# Antibody variants against a bacterial solute-binding protein family 5 domain-containing protein

A histidine, able to offer both hydrogen bonds and a flat ring for packing, projected from a helix of the target, a bacterial solute-binding protein family 5 domain-containing protein. Around it lay nonpolar side chains and many acidic ones. All complexes described here were modeled, and the binding outcomes were predicted from them rather than measured.

Target sequence: MVRDGLVFKDEDGQVIFNQYSFCELVKHLLVELVGISYEEASQTVERSPLAAPVSNVMGVAVFSHDLPYYWAMFFYYGNGYWWEKGIPAQPEDMDAYEALEKKIMEEFDLKEPFEWE

Starting antibody Fv: VH: EVQLVQSGAEVKKPGSSVKVSCKASGYRYKASSFHWVRQAPGQGLEWIGEIIPVYDKGNYNQKFKDRATLTVDKSTSTAYMELSSLRSEDTAVYYCAREDPKIRRYKLEAIWGQGTLVTVSS VL: DIQMTQSPSSVSASVGDRVTITCKASQGIYKYFAWYQQKPGKSPKLLIYASNKLASGVPSRFSDSGSGTDFTLTISSLQPEDFATYFCQQTFELPFTFGGGTKVEIK

This is the structural model for those sequences.
Amino acid sequence: MVRDGLVFKDEDGQVIFNQYSFCELVKHLLVELVGISYEEASQTVERSPLAAPVSNVMGVAVFSHDLPYYWAMFFYYGNGYWWEKGIPAQPEDMDAYEALEKKIMEEFDLKEPFEWE
Amino acid sequence: EVQLVQSGAEVKKPGSSVKVSCKASGYRYKASSFHWVRQAPGQGLEWIGEIIPVYDKGNYNQKFKDRATLTVDKSTSTAYMELSSLRSEDTAVYYCAREDPKIRRYKLEAIWGQGTLVTVSS
Amino acid sequence: DIQMTQSPSSVSASVGDRVTITCKASQGIYKYFAWYQQKPGKSPKLLIYASNKLASGVPSRFSDSGSGTDFTLTISSLQPEDFATYFCQQTFELPFTFGGGTKVEIK
């Protein structure tokens, strides 16, 4: 079961993984950027590794390495979506994309997915 | 703070190989790519490639693909760049660099090692 | 590969001068670009990125502009510590490429 407030530590510090908020952000990015229903976005995310248990800092780091945009496109369109489908590999307008992330997080009361300390 | 500490200067003969190490310290950057960039004396910067620790995957500038090998030891947060079949034009300072997660969105080389001079001469 | 053409290759300037450096990408890169400063014998230092985003500790006399193919770095009032070589870089697609550099020298 995904939830926020998951804490993982190692010798260098800790990360708080807000996995519920991360998954919800990806679902709503699918709704906004692809135009699918929230129900379809939920099925996509819930079948993916994004919703699987994470056990350590490196497992969290995998998800934090790429934008939520990447994970949304990867799990909806598939690997290589930019070659295969012509979907931009990165957001074309990063400022607009970041504003969209913030809008979603405010609207749905989501936490920052990754809090590094 | 995050630091990148590279191995010391090397003098190599043409046709040989060199392996430069880059040890990262600092929690926030464990997952970030290590980038490798070189600079020949008096010249500009040239991106060699990156190694992505979480995917154990390298992306290479095609110019170096057949001669460069980028690896990472995740347990020690140490990246390695090996360049084979050295030529005199490979004489350069080799830098490792990492992204800063706080400004992560643009995959920028925010944190740089001190550089490793590799001299290739007969 | 995306070519980054930087100009001028050098500029002689006095303290207090306004200095402008330009960089042109061979194709559109949106705002996936950055500027670096390098002093002799030192590693490059990230200055500013993605149009108006200053790296930590970088003074506000540095600004940039541009989107698409044409990009400009401006130092509004040159200080003694600003004499260095400046490089642009694109991070839109692999391989990430740098401009040839602009050396800012004391007049």

Numbering ran sequentially along each chain. Initially, the heavy chain covered that histidine, target His65, while the light chain met the target from Gln90 to Asp95. Each candidate was built from and compared with the best design so far, called the reference.

## Heavy-chain Arg105 to His and light-chain Phe92 to Gln

Heavy-chain Arg105, in CDR-H3, lay against target Leu67 and formed a salt bridge with Glu101. Light-chain Phe92, in CDR-L3, hydrogen-bonded through its backbone to target Gln90. Mutating them to His and Gln was predicted to be harmful, and the start remained the reference. The complex could not be modeled reliably, so contacts offered no explanation.

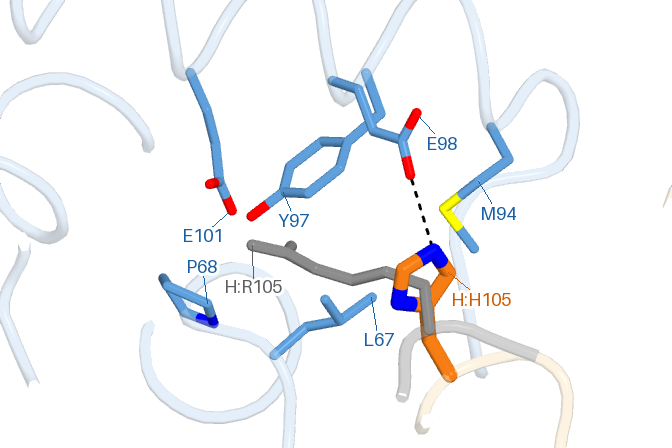
Heavy-chain Arg105 (gray) to His (orange), with target residues including Leu67, Glu98 and Glu101 in blue. Each close-up shows one of several predicted models, with close polar atoms joined by dashes; a bond that most other predictions lack is treated as absent in the text.

## Heavy-chain Ser33 to Asp

Heavy-chain Ser33, in CDR-H1, hydrogen-bonded to target His65. Asp in its place was predicted to be very helpful, and this candidate became the reference. Asp kept the bond and also packed against the histidine. Its carboxylate probably made a better partner for the imidazole ring than a small, neutral hydroxyl.

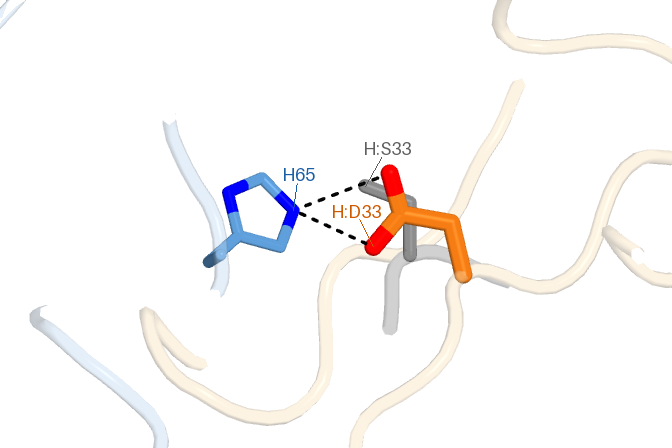
Heavy-chain Ser33 to Asp, beside target His65.

## Light-chain Tyr32 to Val

Light-chain Tyr32, in CDR-L1, rested on target Gln90 and hydrogen-bonded to the Pro91 backbone. Mutation to Val was predicted to be very harmful, so Tyr stayed. Val made no lasting contact, and light-chain Phe92 lost its bond to target Gln90. The short side chain apparently could not reach this loop.

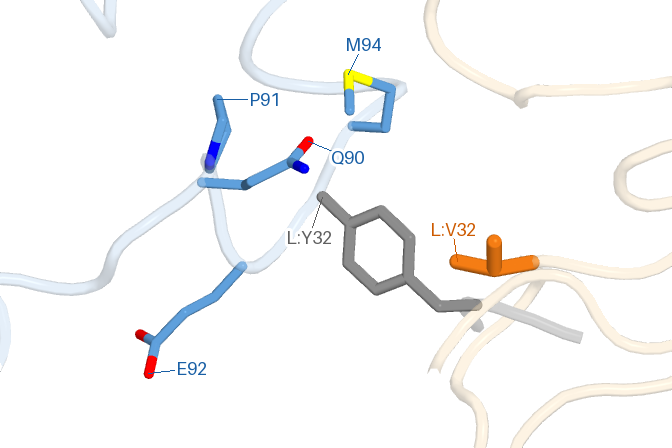
Light-chain Tyr32 to Val, with target Gln90, Pro91, Glu92 and Met94.

## Heavy-chain Asp33 to Glu

Heavy-chain Asp33, bonded to and packed against target His65, was lengthened to Glu. This was predicted to be harmful, and Asp was retained. Glu preserved the hydrogen bond but lost the packing, suggesting that length mattered as well as charge.

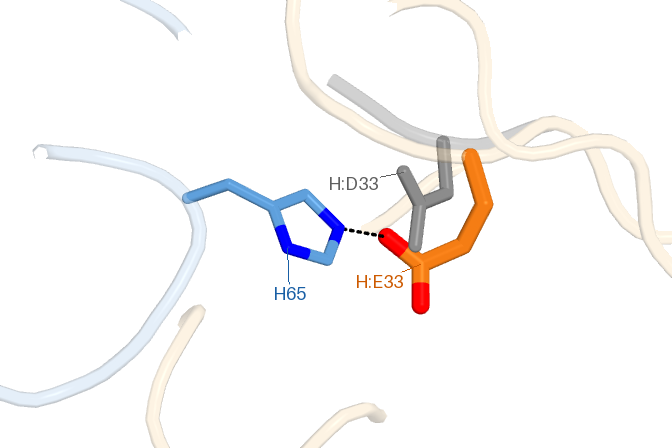
Heavy-chain Asp33 to Glu, beside target His65.

## Heavy-chain Ala31 to Leu and light-chain Phe92 to Asn

Heavy-chain Ala31, in CDR-H1, grazed target Ala61 and His65, while the backbone of light-chain Phe92 bonded to target Gln90. Introducing Leu and Asn together was predicted to be helpful, and both entered the reference.

Leu only brushed target Ala61, and Asn kept the backbone bond. Nearby, heavy-chain Tyr55 gained packing against target Val62 and the light-chain Thr91 backbone bonded to target Gln90, although heavy-chain Tyr29 lost a hydrogen bond to target Ser64. The loops may have settled more favorably, but neither mutation could be credited alone.

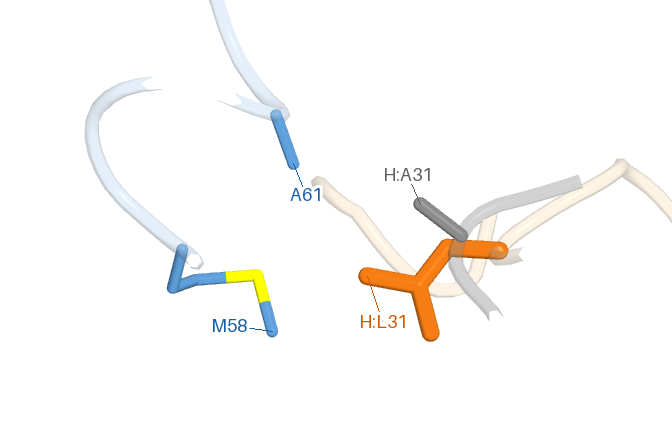
Heavy-chain Ala31 to Leu, with target Met58 and Ala61.

## Heavy-chain Val54 to Leu and light-chain Tyr32 to Ile

Heavy-chain Val54, in CDR-H2, sat against target Ala61, Val62 and His65, and light-chain Tyr32 held target Gln90 and Pro91. Their mutation to Leu and Ile was predicted to be very harmful, and neither was kept.

Leu traded target Val62 for Met58, while Ile touched only target Met94. New polar contacts with target Glu98 and Asp95 did not compensate. Given the earlier Val result, losing the tyrosine was a likely cause, leaving the effect of Leu unresolved.

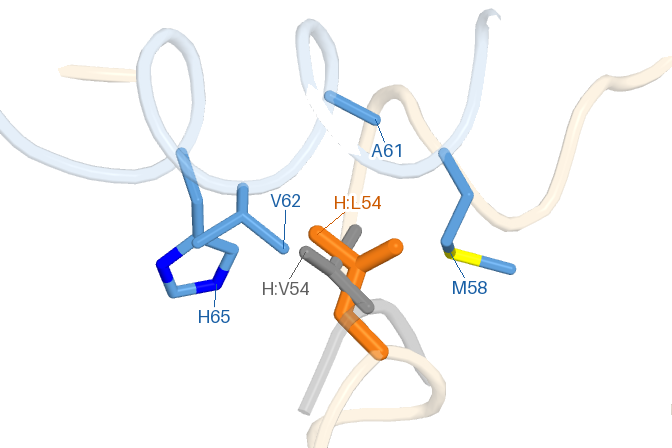
Heavy-chain Val54 to Leu, with target Met58, Ala61, Val62 and His65.

## Heavy-chain Arg104 to Asn and light-chain Tyr30 to Val

Heavy-chain Arg104, in CDR-H3, skimmed target Ser64. Light-chain Tyr30, in CDR-L1, packed against and hydrogen-bonded to target Glu92. Substituting Asn and Val was predicted to be harmful, so the reference stood. Asn had no stable contact and Val kept only the packing, though light-chain Lys31 gained a salt bridge to target Asp95. The missing hydrogen bond, the lost positive charge, or both could have been responsible.

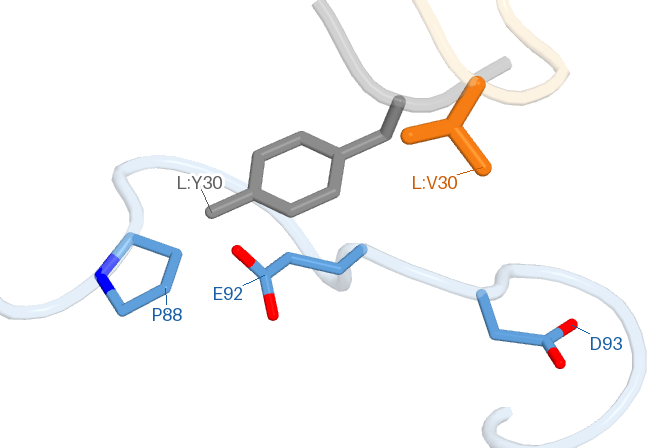
Light-chain Tyr30 to Val, with target Pro88, Glu92 and Asp93.

## Heavy-chain Arg105 to Gly

Heavy-chain Arg105 now lay across target Leu67 and Met94 and formed salt bridges with Glu98 and Glu101. Reducing it to Gly was predicted to be helpful, giving a new reference.

Gly scarcely met target Leu67, but heavy-chain Arg104 took up packing there and paired with target Glu98. Heavy-chain Lys30 gained a salt bridge to target Glu11, while light-chain Thr91 lost its bond to target Gln90. Glycine probably gave the neighboring arginine the room or flexibility to reach the acidic helix.

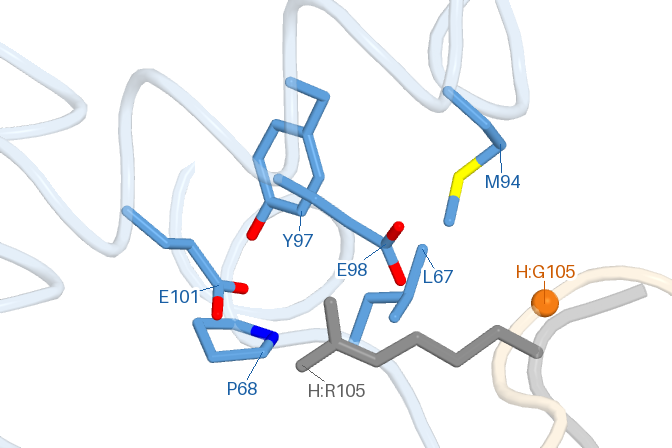
Heavy-chain Arg105 to Gly, with target Leu67, Met94, Glu98 and Glu101.

## Light-chain Tyr32 to Lys

Light-chain Tyr32 covered target Gln90, Pro91 and Met94 and bonded to the Pro91 backbone. Lys here was predicted to be very harmful and was dropped. It kept that bond but none of the packing. Light-chain Asn92 also lost its bonds to target Gln90, and heavy-chain Arg104 its bridge to target Glu98. A hydrogen-bond donor without the ring seemed insufficient.

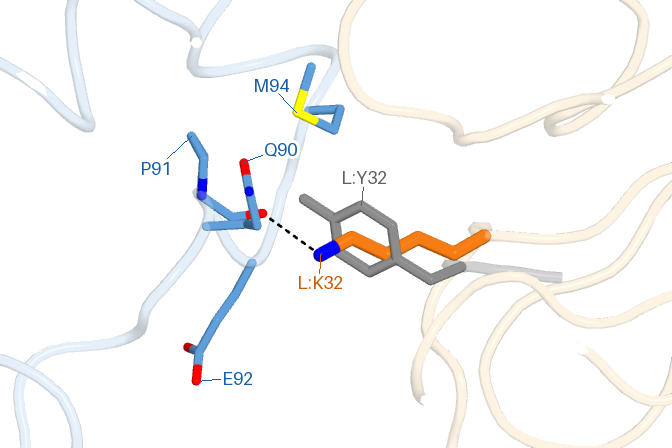
Light-chain Tyr32 to Lys, with target Gln90, Pro91, Glu92 and Met94.

## Heavy-chain Glu109 to Leu

Heavy-chain Glu109, in CDR-H3, had no persistent target contact. Mutation to Leu was predicted to be harmless but brought no gain, so Glu stayed. Leu also made no lasting contact, which probably explained the tolerance.

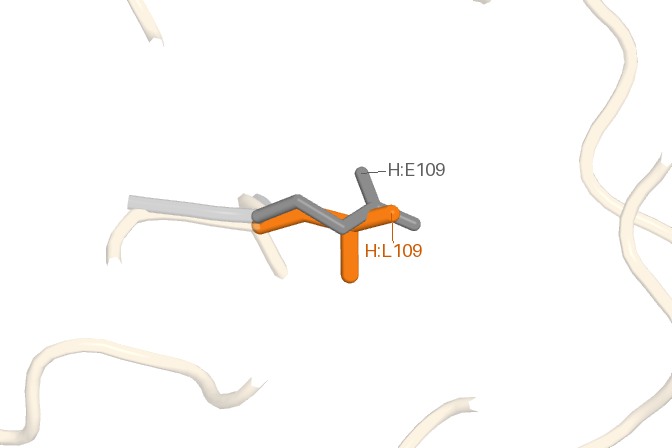
Heavy-chain Glu109 to Leu, with no target residue close enough to draw.

## Heavy-chain Lys30 to Ile and Glu109 to Leu

Heavy-chain Lys30, in CDR-H1, formed salt bridges with target Glu11 and Asp12, whereas heavy-chain Glu109 had no regular target partner. Changing them to Ile and Leu was predicted to be harmless, leaving the reference unchanged. Leu remained unengaged, while Ile lay against target Ala61 and Trp116, perhaps offsetting the lost salt bridges.

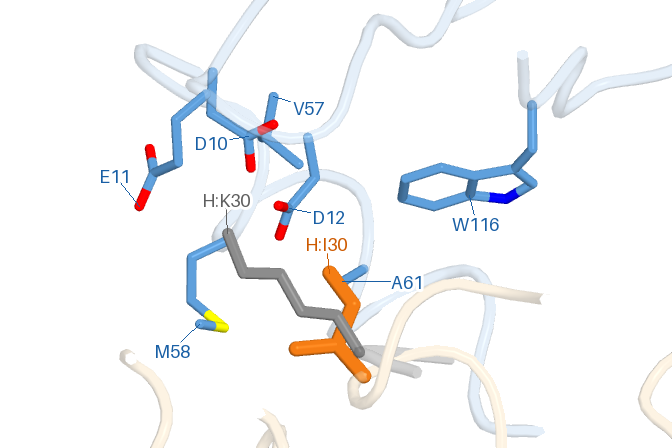
Heavy-chain Lys30 to Ile, with target Glu11, Asp12, Ala61 and Trp116.

## Heavy-chain Tyr29 to Phe

Heavy-chain Tyr29, in CDR-H1, lacked a stable target contact in the reference. Removing its hydroxyl to give Phe was predicted to be harmless, and Tyr was kept. Phe found no partner either, so the hydroxyl appeared dispensable.

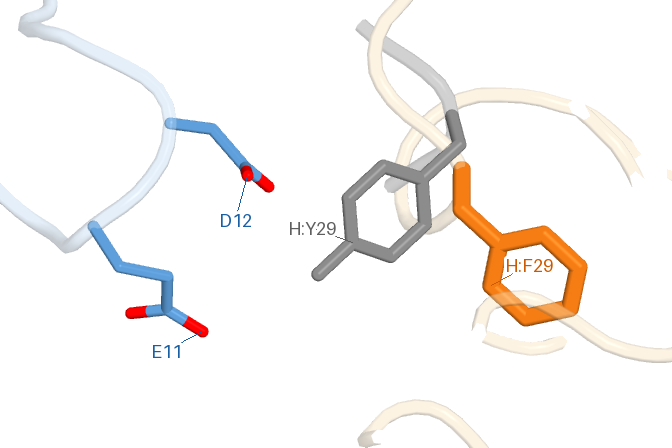
Heavy-chain Tyr29 to Phe, near target Glu11 and Asp12.

## Heavy-chain Lys30 to His and light-chain Tyr32 to Leu

Heavy-chain Lys30 paired with target Glu11 and Asp12, and light-chain Tyr32 covered target Gln90, Pro91 and Met94. Replacing them with His and Leu was predicted to be very harmful, and the reference held.

His hydrogen-bonded to target Asp12 and packed against it and Met58, but Leu hardly reached target Gln90. Polar contacts elsewhere with target Gln90, Glu92 and Glu98 disappeared. Loss of the tyrosine was again the likelier cause, although His was not tested alone.

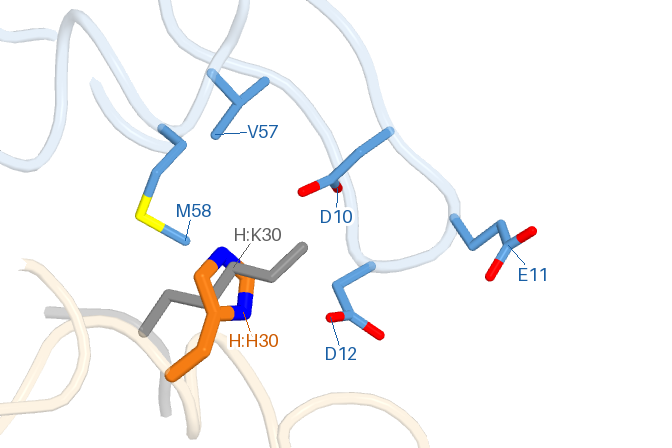
Heavy-chain Lys30 to His, with target Glu11, Asp12 and Met58.

## Heavy-chain Lys30 to Ile

Heavy-chain Lys30, the partner of target Glu11 and Asp12, was next mutated to Ile on its own. This was predicted to be harmless, and Lys stayed. Ile again rested on target Ala61 and Trp116, suggesting that nonpolar packing could substitute for charge pairing here.

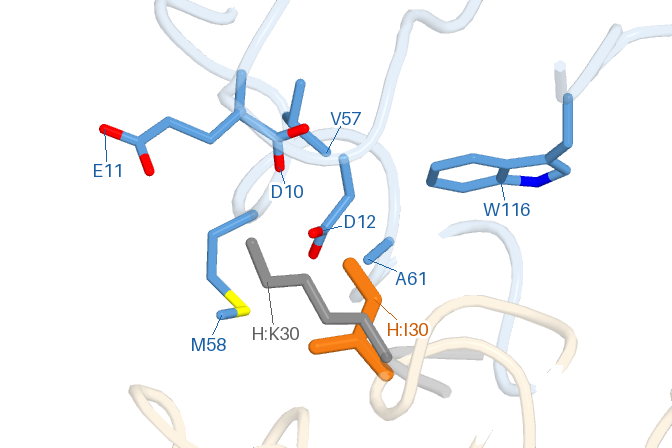
Heavy-chain Lys30 to Ile, near target Glu11, Asp12, Ala61 and Trp116.

## Heavy-chain Tyr29 to Lys

Heavy-chain Tyr29, still without a steady partner, was changed to Lys. The mutation was predicted to be harmless and was not carried forward. Lys formed a salt bridge with target Asp12, and heavy-chain Lys30 gained packing against target Glu11. The cost of stripping water from the charges may have canceled their attraction.

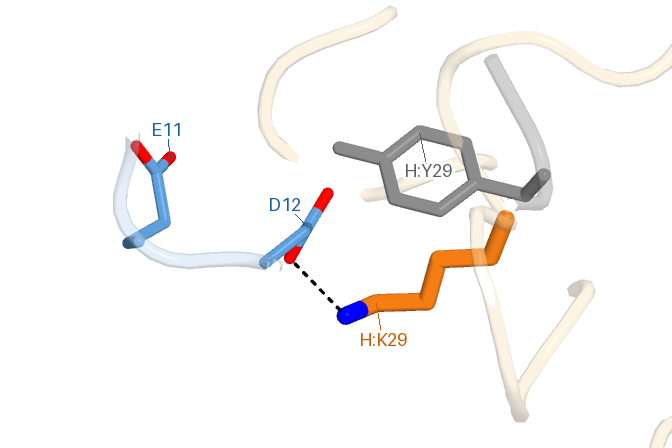
Heavy-chain Tyr29 to Lys, near target Glu11 and Asp12.

## Heavy-chain Tyr29 to Arg

The same unengaged heavy-chain Tyr29 was mutated to Arg. This too was predicted to be harmless, and the reference remained. Arg also paired with target Asp12, implying that an extra salt bridge there added little.

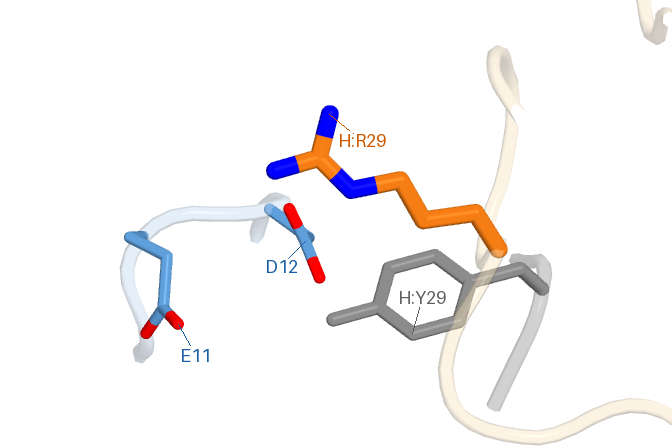
Heavy-chain Tyr29 to Arg, near target Glu11 and Asp12.

## Heavy-chain Ala31 to Leu, Ser33 to Asp and Arg105 to Gly with light-chain Phe92 to Asn

The best candidate carried these four mutations. It was predicted to be far better than the start, and its interface was modeled with confidence.

Final sequence: VH: EVQLVQSGAEVKKPGSSVKVSCKASGYRYKLSDFHWVRQAPGQGLEWIGEIIPVYDKGNYNQKFKDRATLTVDKSTSTAYMELSSLRSEDTAVYYCAREDPKIRGYKLEAIWGQGTLVTVSS VL: DIQMTQSPSSVSASVGDRVTITCKASQGIYKYFAWYQQKPGKSPKLLIYASNKLASGVPSRFSDSGSGTDFTLTISSLQPEDFATYFCQQTNELPFTFGGGTKVEIK

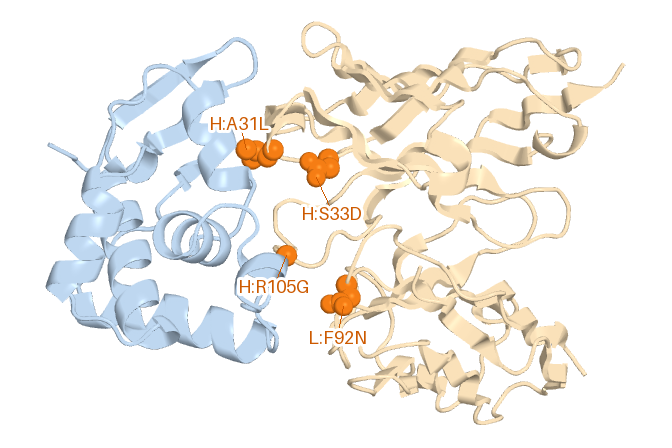
The final complex, with the target pale blue, the binder pale orange and side chains that differ from the start as orange spheres.

The predictions favored a short acidic side chain at heavy-chain position 33, facing target His65, and tyrosine at light-chain position 32, covering target Gln90, Pro91 and Met94. Heavy-chain Ile52, Val54 and Tyr55 supplied nonpolar packing around the histidine, and Leu31 met target Trp116. Light-chain Tyr30, Lys53 and Asn92 provided polar partners for target Glu92, Asp95 and Gln90, though their separate contributions were untested. In CDR-H3, the models favored Gly105 beside Arg104, which reached target Glu98 and Glu101.

Heavy-chain positions 29 and 109 tolerated the mutations tried, and position 30 accepted Lys or Ile. The predictions argued against Ser or Glu at heavy-chain position 33 and against trading light-chain Tyr32 for an aliphatic side chain or lysine.